# Nanobody mutations at the surface of an ACB domain-containing protein

A binder to this site must cover exposed hydrophobic side chains while satisfying the charges and backbone groups between them. The target, an ACB domain-containing protein from flowering plants (Mesangiospermae), presents helices that mix leucine and tyrosine with lysine and arginine, flanked by one loop bearing prolines and another bearing methionines and phenylalanine.

Target sequence: MDMQEDFEQYAEKAKTLPPTQSNEDLLILYGLYKQATVGPVNTSRPGMFNMRDRAKWDAWKAVEGKSKDEAMGDYIIKVKQLLEAAGLPA

Starting nanobody (VHH) sequence: QVQLQESGGGLVQAGGSLRLSCAASGRTFRIAFMGWYRQAPGKEREFVATIDWRGSTEYADSVKGRFTISRDNAKNTVYLQMNSLKPEDTAVYYCAAHTLYSLLSYDDSDDVDYWGQGTQVTVSS

A model of the two together, with the target as the first chain:
């Protein structure tokens, strides 16, 4: 089993997290997911009309220094931590 | 799944003040931003102010120092205090709620914007 398969498995598991997760934690997961699957940000920062998209971009920008493999590993760790905190199988 | 109810519009003389309110109901836990946009006749809808779940605010340059957005988290309600109103502020003001469903789906199309019906603000000279 390689990290890519684990990453995909935990991305599916993350969908079972209860709806009470903070936007901050979910933005961390989003940024890591984008870095792991796309790599560093490849677009300009969205304007104020699109404040939701700016928050997502900022979360992705924040992890641009990580390799795809590092982002993938960090993503898996973060999902396990959130599942464990929610009392769910990690 | 989110309903927005606006109130507080009306006619006011230049230099006056109005306070707009917008209450959100329904599945509000995924609303990340609430804000105000406005559209004057013959113009495109433009950003006015927004507040996020943390209370962080942003304003269009044209309203900075005159308008204040605030939020009552217990009521899922945002307010726009509009002071020193000018005829140029005349517009229909729309409340908006912006969701963040894509954070776990990773499909940007899952993020939905909800809009109020709009409330008219008219500033007479």
């Amino acid at each position: 089993m390689d990290m890519q398969e684990d990453f995909e498995q935990y991305a599916e598991k993350a969908k079972t997290l209860p709806p009470t997760q903070s936007n901050e934690d979910l933005l961390i997961l989003y940024g890591l997911y984008k870095q792991a699957t796309v790599g560093p940000v490849n677009t300009s920062r969205p304007g104020m009309f699109n404040m939701r998209d700016r928050a997502k971009w900022d979360a992705w920008k924040a992890v641009e220094g990580k390799s795809k493999d590092e982002a993938m590993g960090d993503y898996i760790i973060k999902v396990k931590q959130l599942l464990e905190a929610a009392g769910l199988p990690a | 799944q989110v309903q927005l109810q606006e109130s507080g519009g009306g006619l006011v003389q230049a230099g006056g003040s109005l306070r707009l309110s917008c209450a959100a109901s329904g599945r509000t836990f995924r609303i990340a931003f609430m804000g105000w946009y406005r559209q004057a006749p013959g113009k495109e809808r433009e950003f006015v102010a927004t507040i996020d779940w943390r209370g962080s605010t942003e304003y269009a340059d044209s309203v900075k120092g005159r308008f204040t957005i605030s939020r009552d988290n217990a009521k899922n309600t945002v307010y726009l205090q509009m002071n020193s109103l000018k005829p140029e502020d005349t517009a229909v003001y729309y409340c908006a709620a912006h969701t963040l469903y894509s954070l776990l789906s990773y499909d940007d199309s899952d993020d939905v914007d909800y809009w109020g019906q709009g409330t008219q603000v008219t500033v007479s000279s």

All structures and outcomes here come from computation, not measurement. Numbering is sequential along each chain and follows no antibody scheme.

Initially, the binder's CDR3 lies against the target's helices, while binder Tyr37, Phe47 and Thr50 meet the loop holding target Met48, Phe49 and Met51. Each mutant is built from and compared with the best design so far, called the working design.

## H98A

Carrying H98A, the binder is predicted to attach to the target more firmly. His98 in CDR3 rests against target Arg52, which alanine only grazes. Elsewhere, binder Glu58 gains a salt bridge to target Arg54, and binder Arg30 a hydrogen bond to the backbone of target Thr20. Removing the ring may let the surrounding interface settle more favorably. H98A is carried forward.

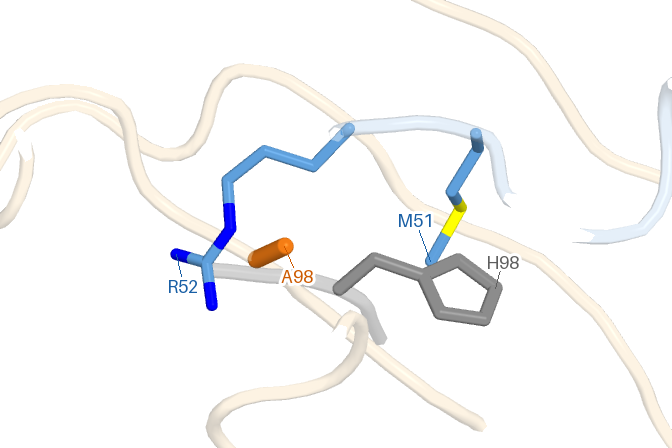
H98A beside target Met51 and Arg52, with the old side chain gray, the new one orange and target residues blue. In every panel, a dashed line is a polar contact in that particular model; the description keeps to bonds found in a majority of the models.

## L100I + Y106P + D111A

L100I + Y106P + D111A greatly weakens predicted binding. Within CDR3, Ile100 loses target Leu26, Pro106 loses target Tyr30 and a hydrogen bond to target Tyr75, and Ala111 gives up the aspartate's hydrogen bonds to the target backbone from Met51 to Asp53. Packing and polar contacts suffer together, so no single mutation can be blamed. The set is discarded.

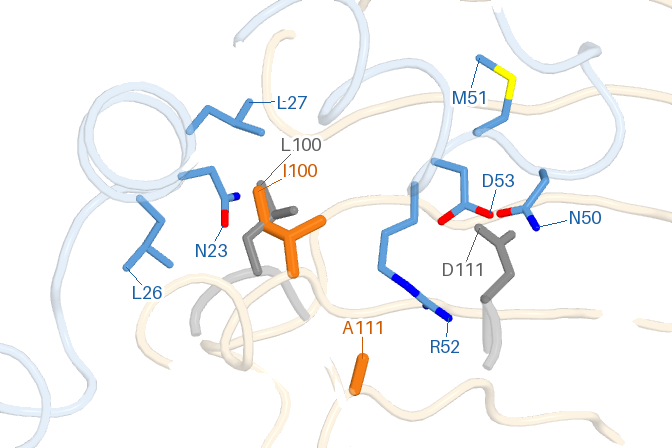
L100I and D111A with target Asn23, Leu26, Leu27 and Asn50 through Asp53.

## F33Y + W53R + Y101F

Assessed against the target, F33Y + W53R + Y101F is predicted to bind far less strongly than the working design. Trp53 in CDR2 covers target Asn23, Glu24 and Leu27 and hydrogen-bonds to Glu24, whereas arginine finds no lasting partner. Binder Tyr33 misses target Ala55, and binder Phe101 lacks the hydroxyl to bond with the backbone of target Leu17. Losing the broad indole is a plausible but unisolated cause. None is kept.

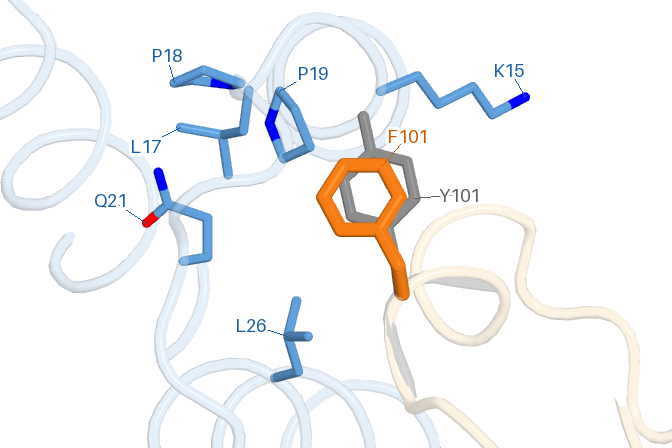
Y101F with target Leu17, Pro18, Pro19, Gln21 and Leu26.

## F33I + Y59F + Y101N

For F33I + Y59F + Y101N, computed affinity is lower than the working design's. Binder Tyr101 lies against target Pro18 and Pro19 and bonds to the Leu17 backbone, but the shorter asparagine scarcely reaches this loop. Binder Ile33 loses target Ala55, while binder position 59 stays marginal to target Met48. Reduced aromatic coverage may explain the decline, and the working design stands.

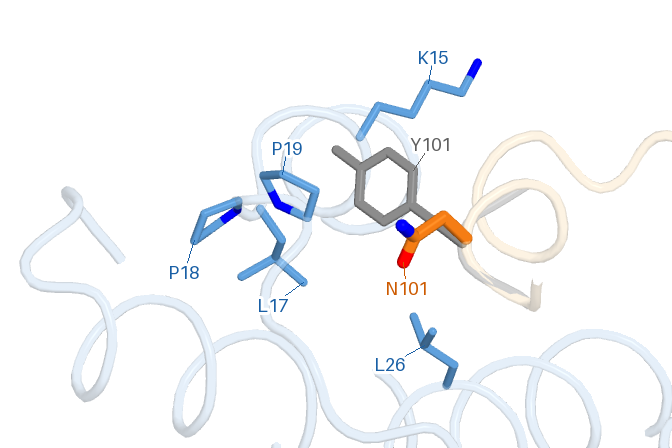
Y101N with target Lys15, Leu17, Pro18, Pro19 and Leu26.

## F33L

With F33L, the binder is expected to attach less firmly. Phe33 in CDR1 spans target Met51, Arg52 and Ala55, while leucine retains only Met51. This lone substitution suggests that hydrophobicity is not enough here, and that the reach and flat shape of the phenyl ring matter. Phenylalanine stays.

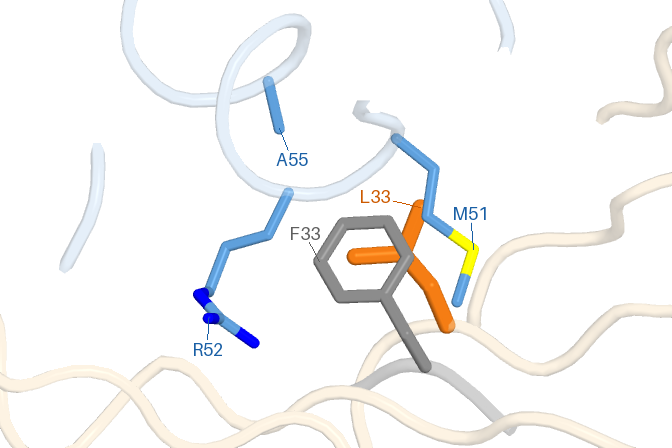
F33L with target Met51, Arg52 and Ala55.

## T28Q + T50S + L104Y

T28Q + T50S + L104Y weakens modelled binding. Leu104 in CDR3 sits among target Ala14, Leu17 and Leu26. Tyrosine leaves Ala14 and extends along the target's proline loop, bonding to the Pro18 backbone, while binder Tyr101 loses its hold on target Leu17 and Pro18. The tyrosines may compete for the same surface. Binder Ser50 still meets target Met51, and binder Gln28 has no stable contact. The set is dropped.

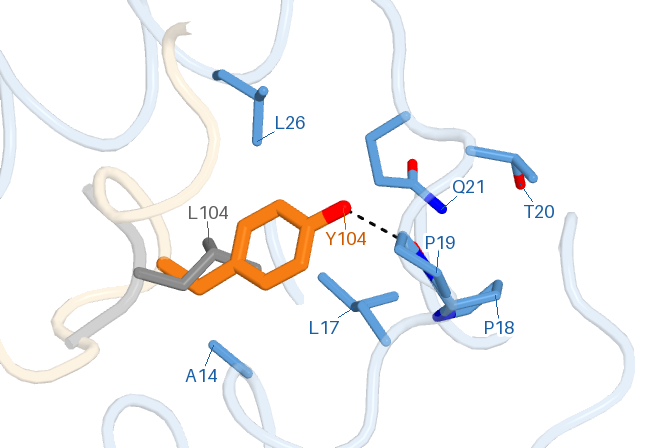
L104Y with target Ala14, Leu17 through Gln21, and Leu26.

## R30S + E58D + Y101R

The R30S + E58D + Y101R mutant is predicted to bind less strongly than the working design. Binder Arg101 hydrogen-bonds to the backbone of target Lys15, Leu17 and Pro18 but gives up packing against Pro18. Binder Asp58 keeps the salt bridge to target Arg54 while losing Met48, and binder Ser30 loses the bond to target Thr20. The new polar contacts apparently fail to repay these losses, and none of the mutations is retained.

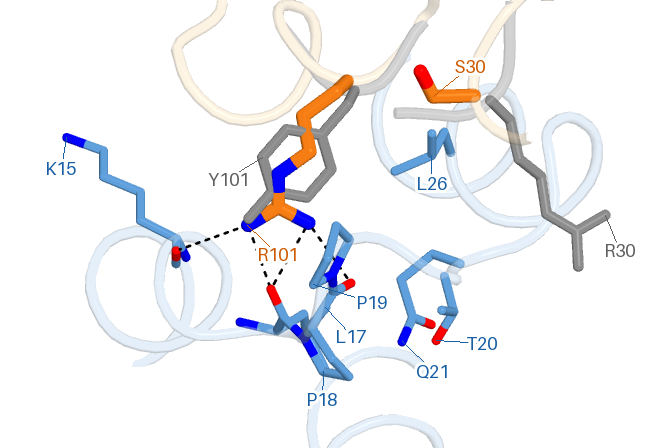
Y101R and R30S with target Lys15, Leu17 through Gln21, and Leu26.

## T28M + A96F + D110E

Predicted affinity for T28M + A96F + D110E falls below that of the working design. Phe96 in CDR3 reaches target Met51, which alanine hardly does, but binder Glu110 loses the main-chain hydrogen bond to target Arg52, and binder Met28 finds no partner. Framework Tyr37 also loses its bond to the backbone of target Phe49. Added bulk may disturb neighboring contacts. The working design is unchanged.

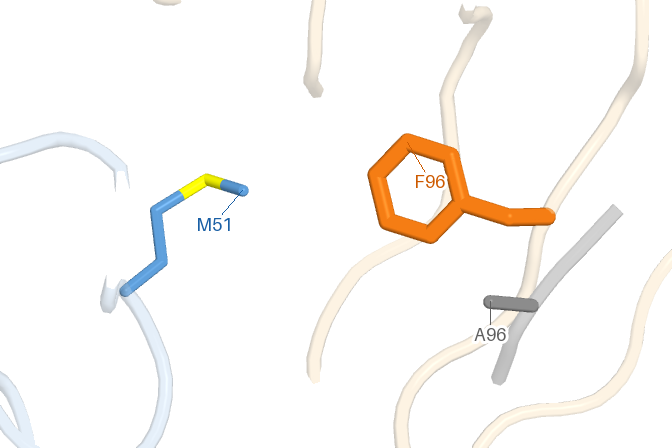
A96F with target Met51.

## W53H + L100Y + Y101K

Carrying W53H + L100Y + Y101K, the binder is predicted to attach far less firmly. In the working design, binder Trp53 and Leu100 share target Asn23 and Leu27, and binder Tyr101 covers the proline loop. The mutant cannot be placed reliably on the target, so there are no new contacts to interpret. Altering this much hydrophobic surface at once may spoil the fit. The set is discarded.

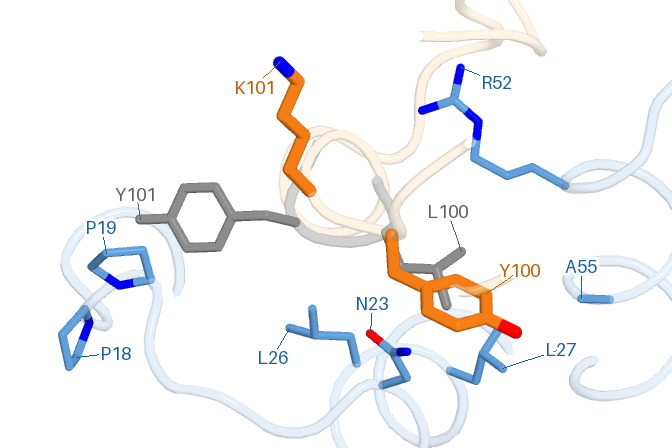
L100Y and Y101K with target Pro18, Pro19, Asn23, Leu26, Leu27, Arg52 and Ala55.

## F29D + R30S + Y106P

F29D + R30S + Y106P strengthens predicted binding. Binder Pro106 forfeits the hydrogen bond to target Tyr75 but remains against target Tyr30 and Tyr33. Nearby, binder Asp107 gains a hydrogen bond to target Tyr33, and binder Leu103 reaches target Leu27. In CDR1, Asp29 and Ser30 release target Pro19 and Thr20. Proline may favor a useful CDR3 shape, although its effect is not isolated and it fares poorly alongside L100I + D111A. All three mutations are carried forward.

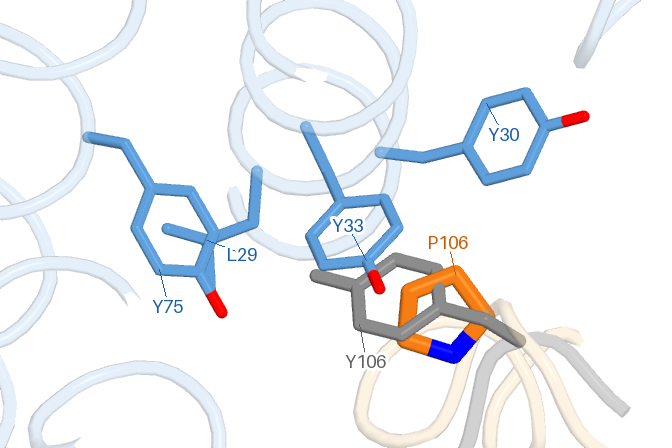
Y106P with target Leu29, Tyr30, Tyr33 and Tyr75.

## S30R + T99S + S105Y

Assessed for target binding, S30R + T99S + S105Y is computed to bind more strongly than the working design. Binder Tyr105 preserves serine's contact with target Lys15 and adds a hydrogen bond to its backbone, while binder Tyr101 gains target Gln21 and Leu26. Binder Ser99 keeps the main-chain bond to target Arg52, and the restored binder Arg30 only brushes target Pro19. Better coverage around the proline loop may underlie the gain. All three enter the working design.

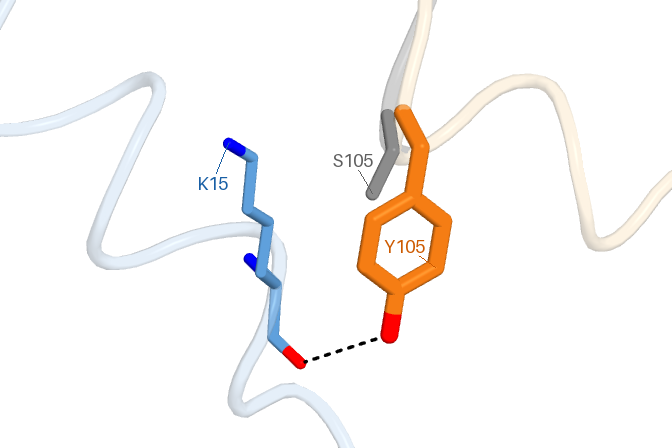
S105Y with target Lys15.

## A98D + S99T + Y105G

For A98D + S99T + Y105G, predicted affinity is much lower than the working design's. Binder Gly105 nearly abandons target Lys15, and binder Thr99 keeps the main-chain bond to target Arg52. Binder Asp98 contacts that arginine and bonds to its backbone, but forms no salt bridge. Confining a carboxylate where alanine already outperforms histidine could be costly, as could glycine's flexibility. None is kept.

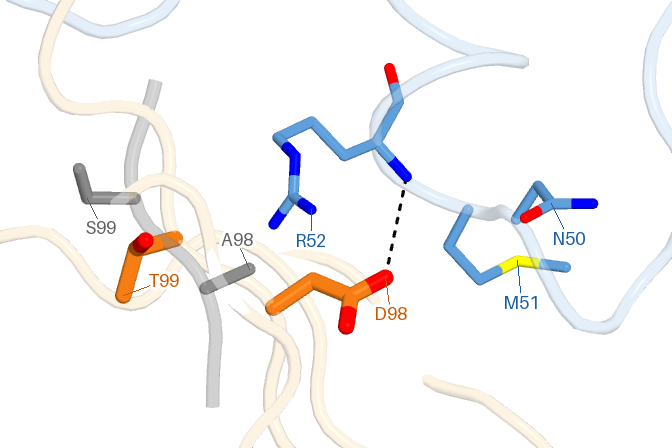
A98D and S99T with target Asn50, Met51 and Arg52.

## G35N + A96L + Y105R

With G35N + A96L + Y105R, the binder is expected to attach about as firmly as before. Binder Arg105 loses the backbone hydrogen bond but still lies against target Lys15, suggesting that a long side chain can stand in for the ring in this combination. Binder Asn35 only skims target Met51, and binder Leu96 makes no persistent contact. The working design stands.

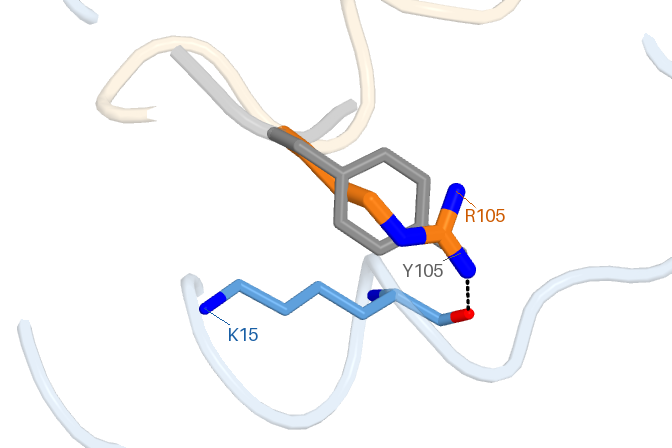
Y105R with target Lys15.

## R30S + Y101R + Y105S

R30S + Y101R + Y105S weakens computed binding. Binder Arg101 retains target Pro19 but loses tyrosine's contacts with Gln21 and Leu26 and its bond to the Pro18 backbone. Binder Ser105 touches target Lys15 without hydrogen bonding, and binder position 30 has little contact to lose. The missing tyrosines are the likelier cause, and the set is dropped.

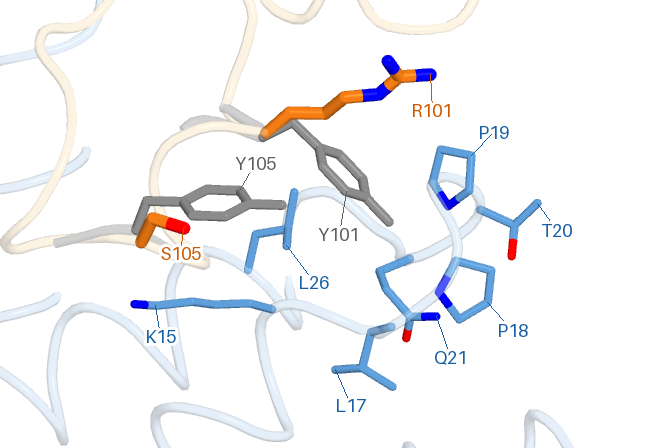
Y101R and Y105S with target Lys15, Leu17 through Gln21, and Leu26.

## G35D + L104I + Y105W

The G35D + L104I + Y105W mutant is predicted to bind less strongly than the working design. Binder Ile104 keeps target Leu26 and adds Lys15, while binder Trp105 meets that lysine without the backbone bond. Binder Asp35 finds no target partner, and framework Tyr37 loses its packing against target Phe49 and Met51. An unpaired charge near this hydrophobic loop may contribute. None is retained.

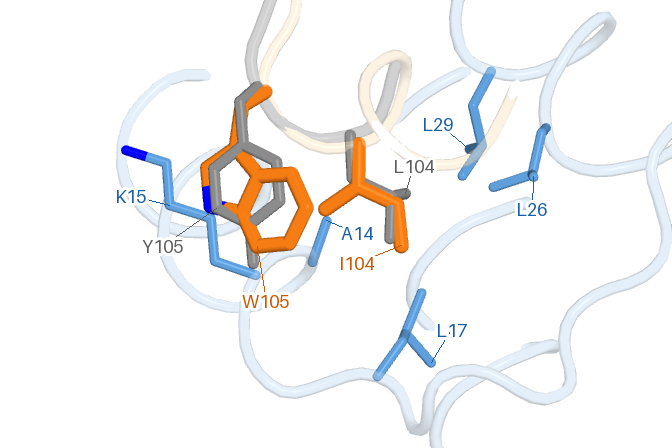
L104I and Y105W with target Ala14, Lys15, Leu17, Leu26 and Leu29.

## R30L + G35W + Y105S

Modelled affinity for R30L + G35W + Y105S is lower than that of the working design. Binder Ser105 again lacks the bond to the backbone of target Lys15. Binder Leu30 remains peripheral to target Pro19, and binder Trp35 does not engage the target, so the added hydrophobic surface seems to offer little in return. The set is discarded.

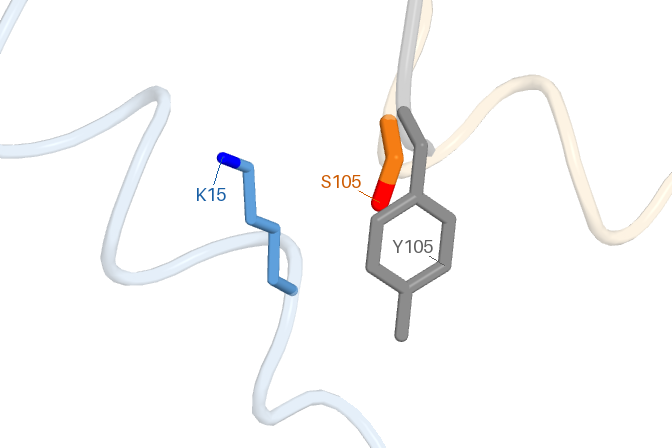
Y105S with target Lys15.

## The design with F29D + H98A + T99S + S105Y + Y106P

The best design overall is the one produced by S30R + T99S + S105Y, which also carries F29D, H98A and Y106P. It is predicted to bind far better than the starting nanobody, and its interface is modelled with confidence.

Final sequence: QVQLQESGGGLVQAGGSLRLSCAASGRTDRIAFMGWYRQAPGKEREFVATIDWRGSTEYADSVKGRFTISRDNAKNTVYLQMNSLKPEDTAVYYCAAASLYSLLYPDDSDDVDYWGQGTQVTVSS

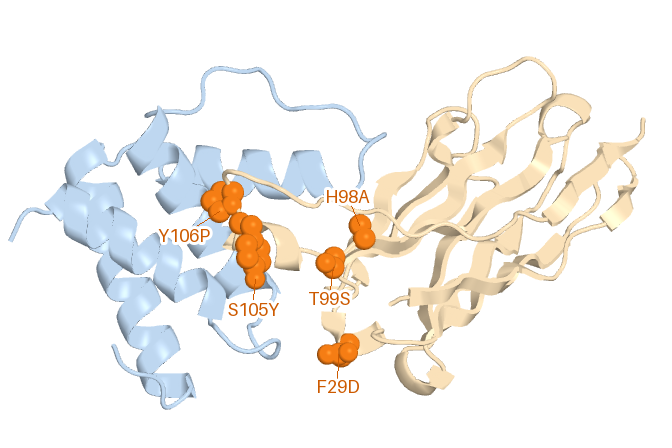
The whole final complex, with the target pale blue, the binder pale orange and side chains that differ from the start as orange spheres.

The predictions favor a hydrophobic center with precisely placed aromatic rings. Binder Trp53, Leu100, Leu103 and Leu104 cover the helix bearing target Leu26 and Leu27, while binder Phe33, Tyr37 and Phe47 hold the stretch from target Met48 to Arg52. Tyrosines at binder positions 101 and 105 combine packing with hydrogen bonds to the target backbone, although arginine at 105 is tolerated in one combination. Binder Pro106 and Asp107 meet target Tyr33. Acidic residues complement the basic patch, with binder Asp111 and Asp113 pairing with target Arg52, Asp111 also with target Lys56, and binder Glu58 with target Arg54.

The clearest predicted preferences, drawn from single mutations, are for a small alanine over histidine at binder position 98 and for phenylalanine over leucine at 33. Less directly, the combined mutants argue against replacing binder Trp53, Leu100, Tyr101 or Asp111, enlarging Leu104, or placing aspartate at 35 or 98, tryptophan at 35 or glycine at 105.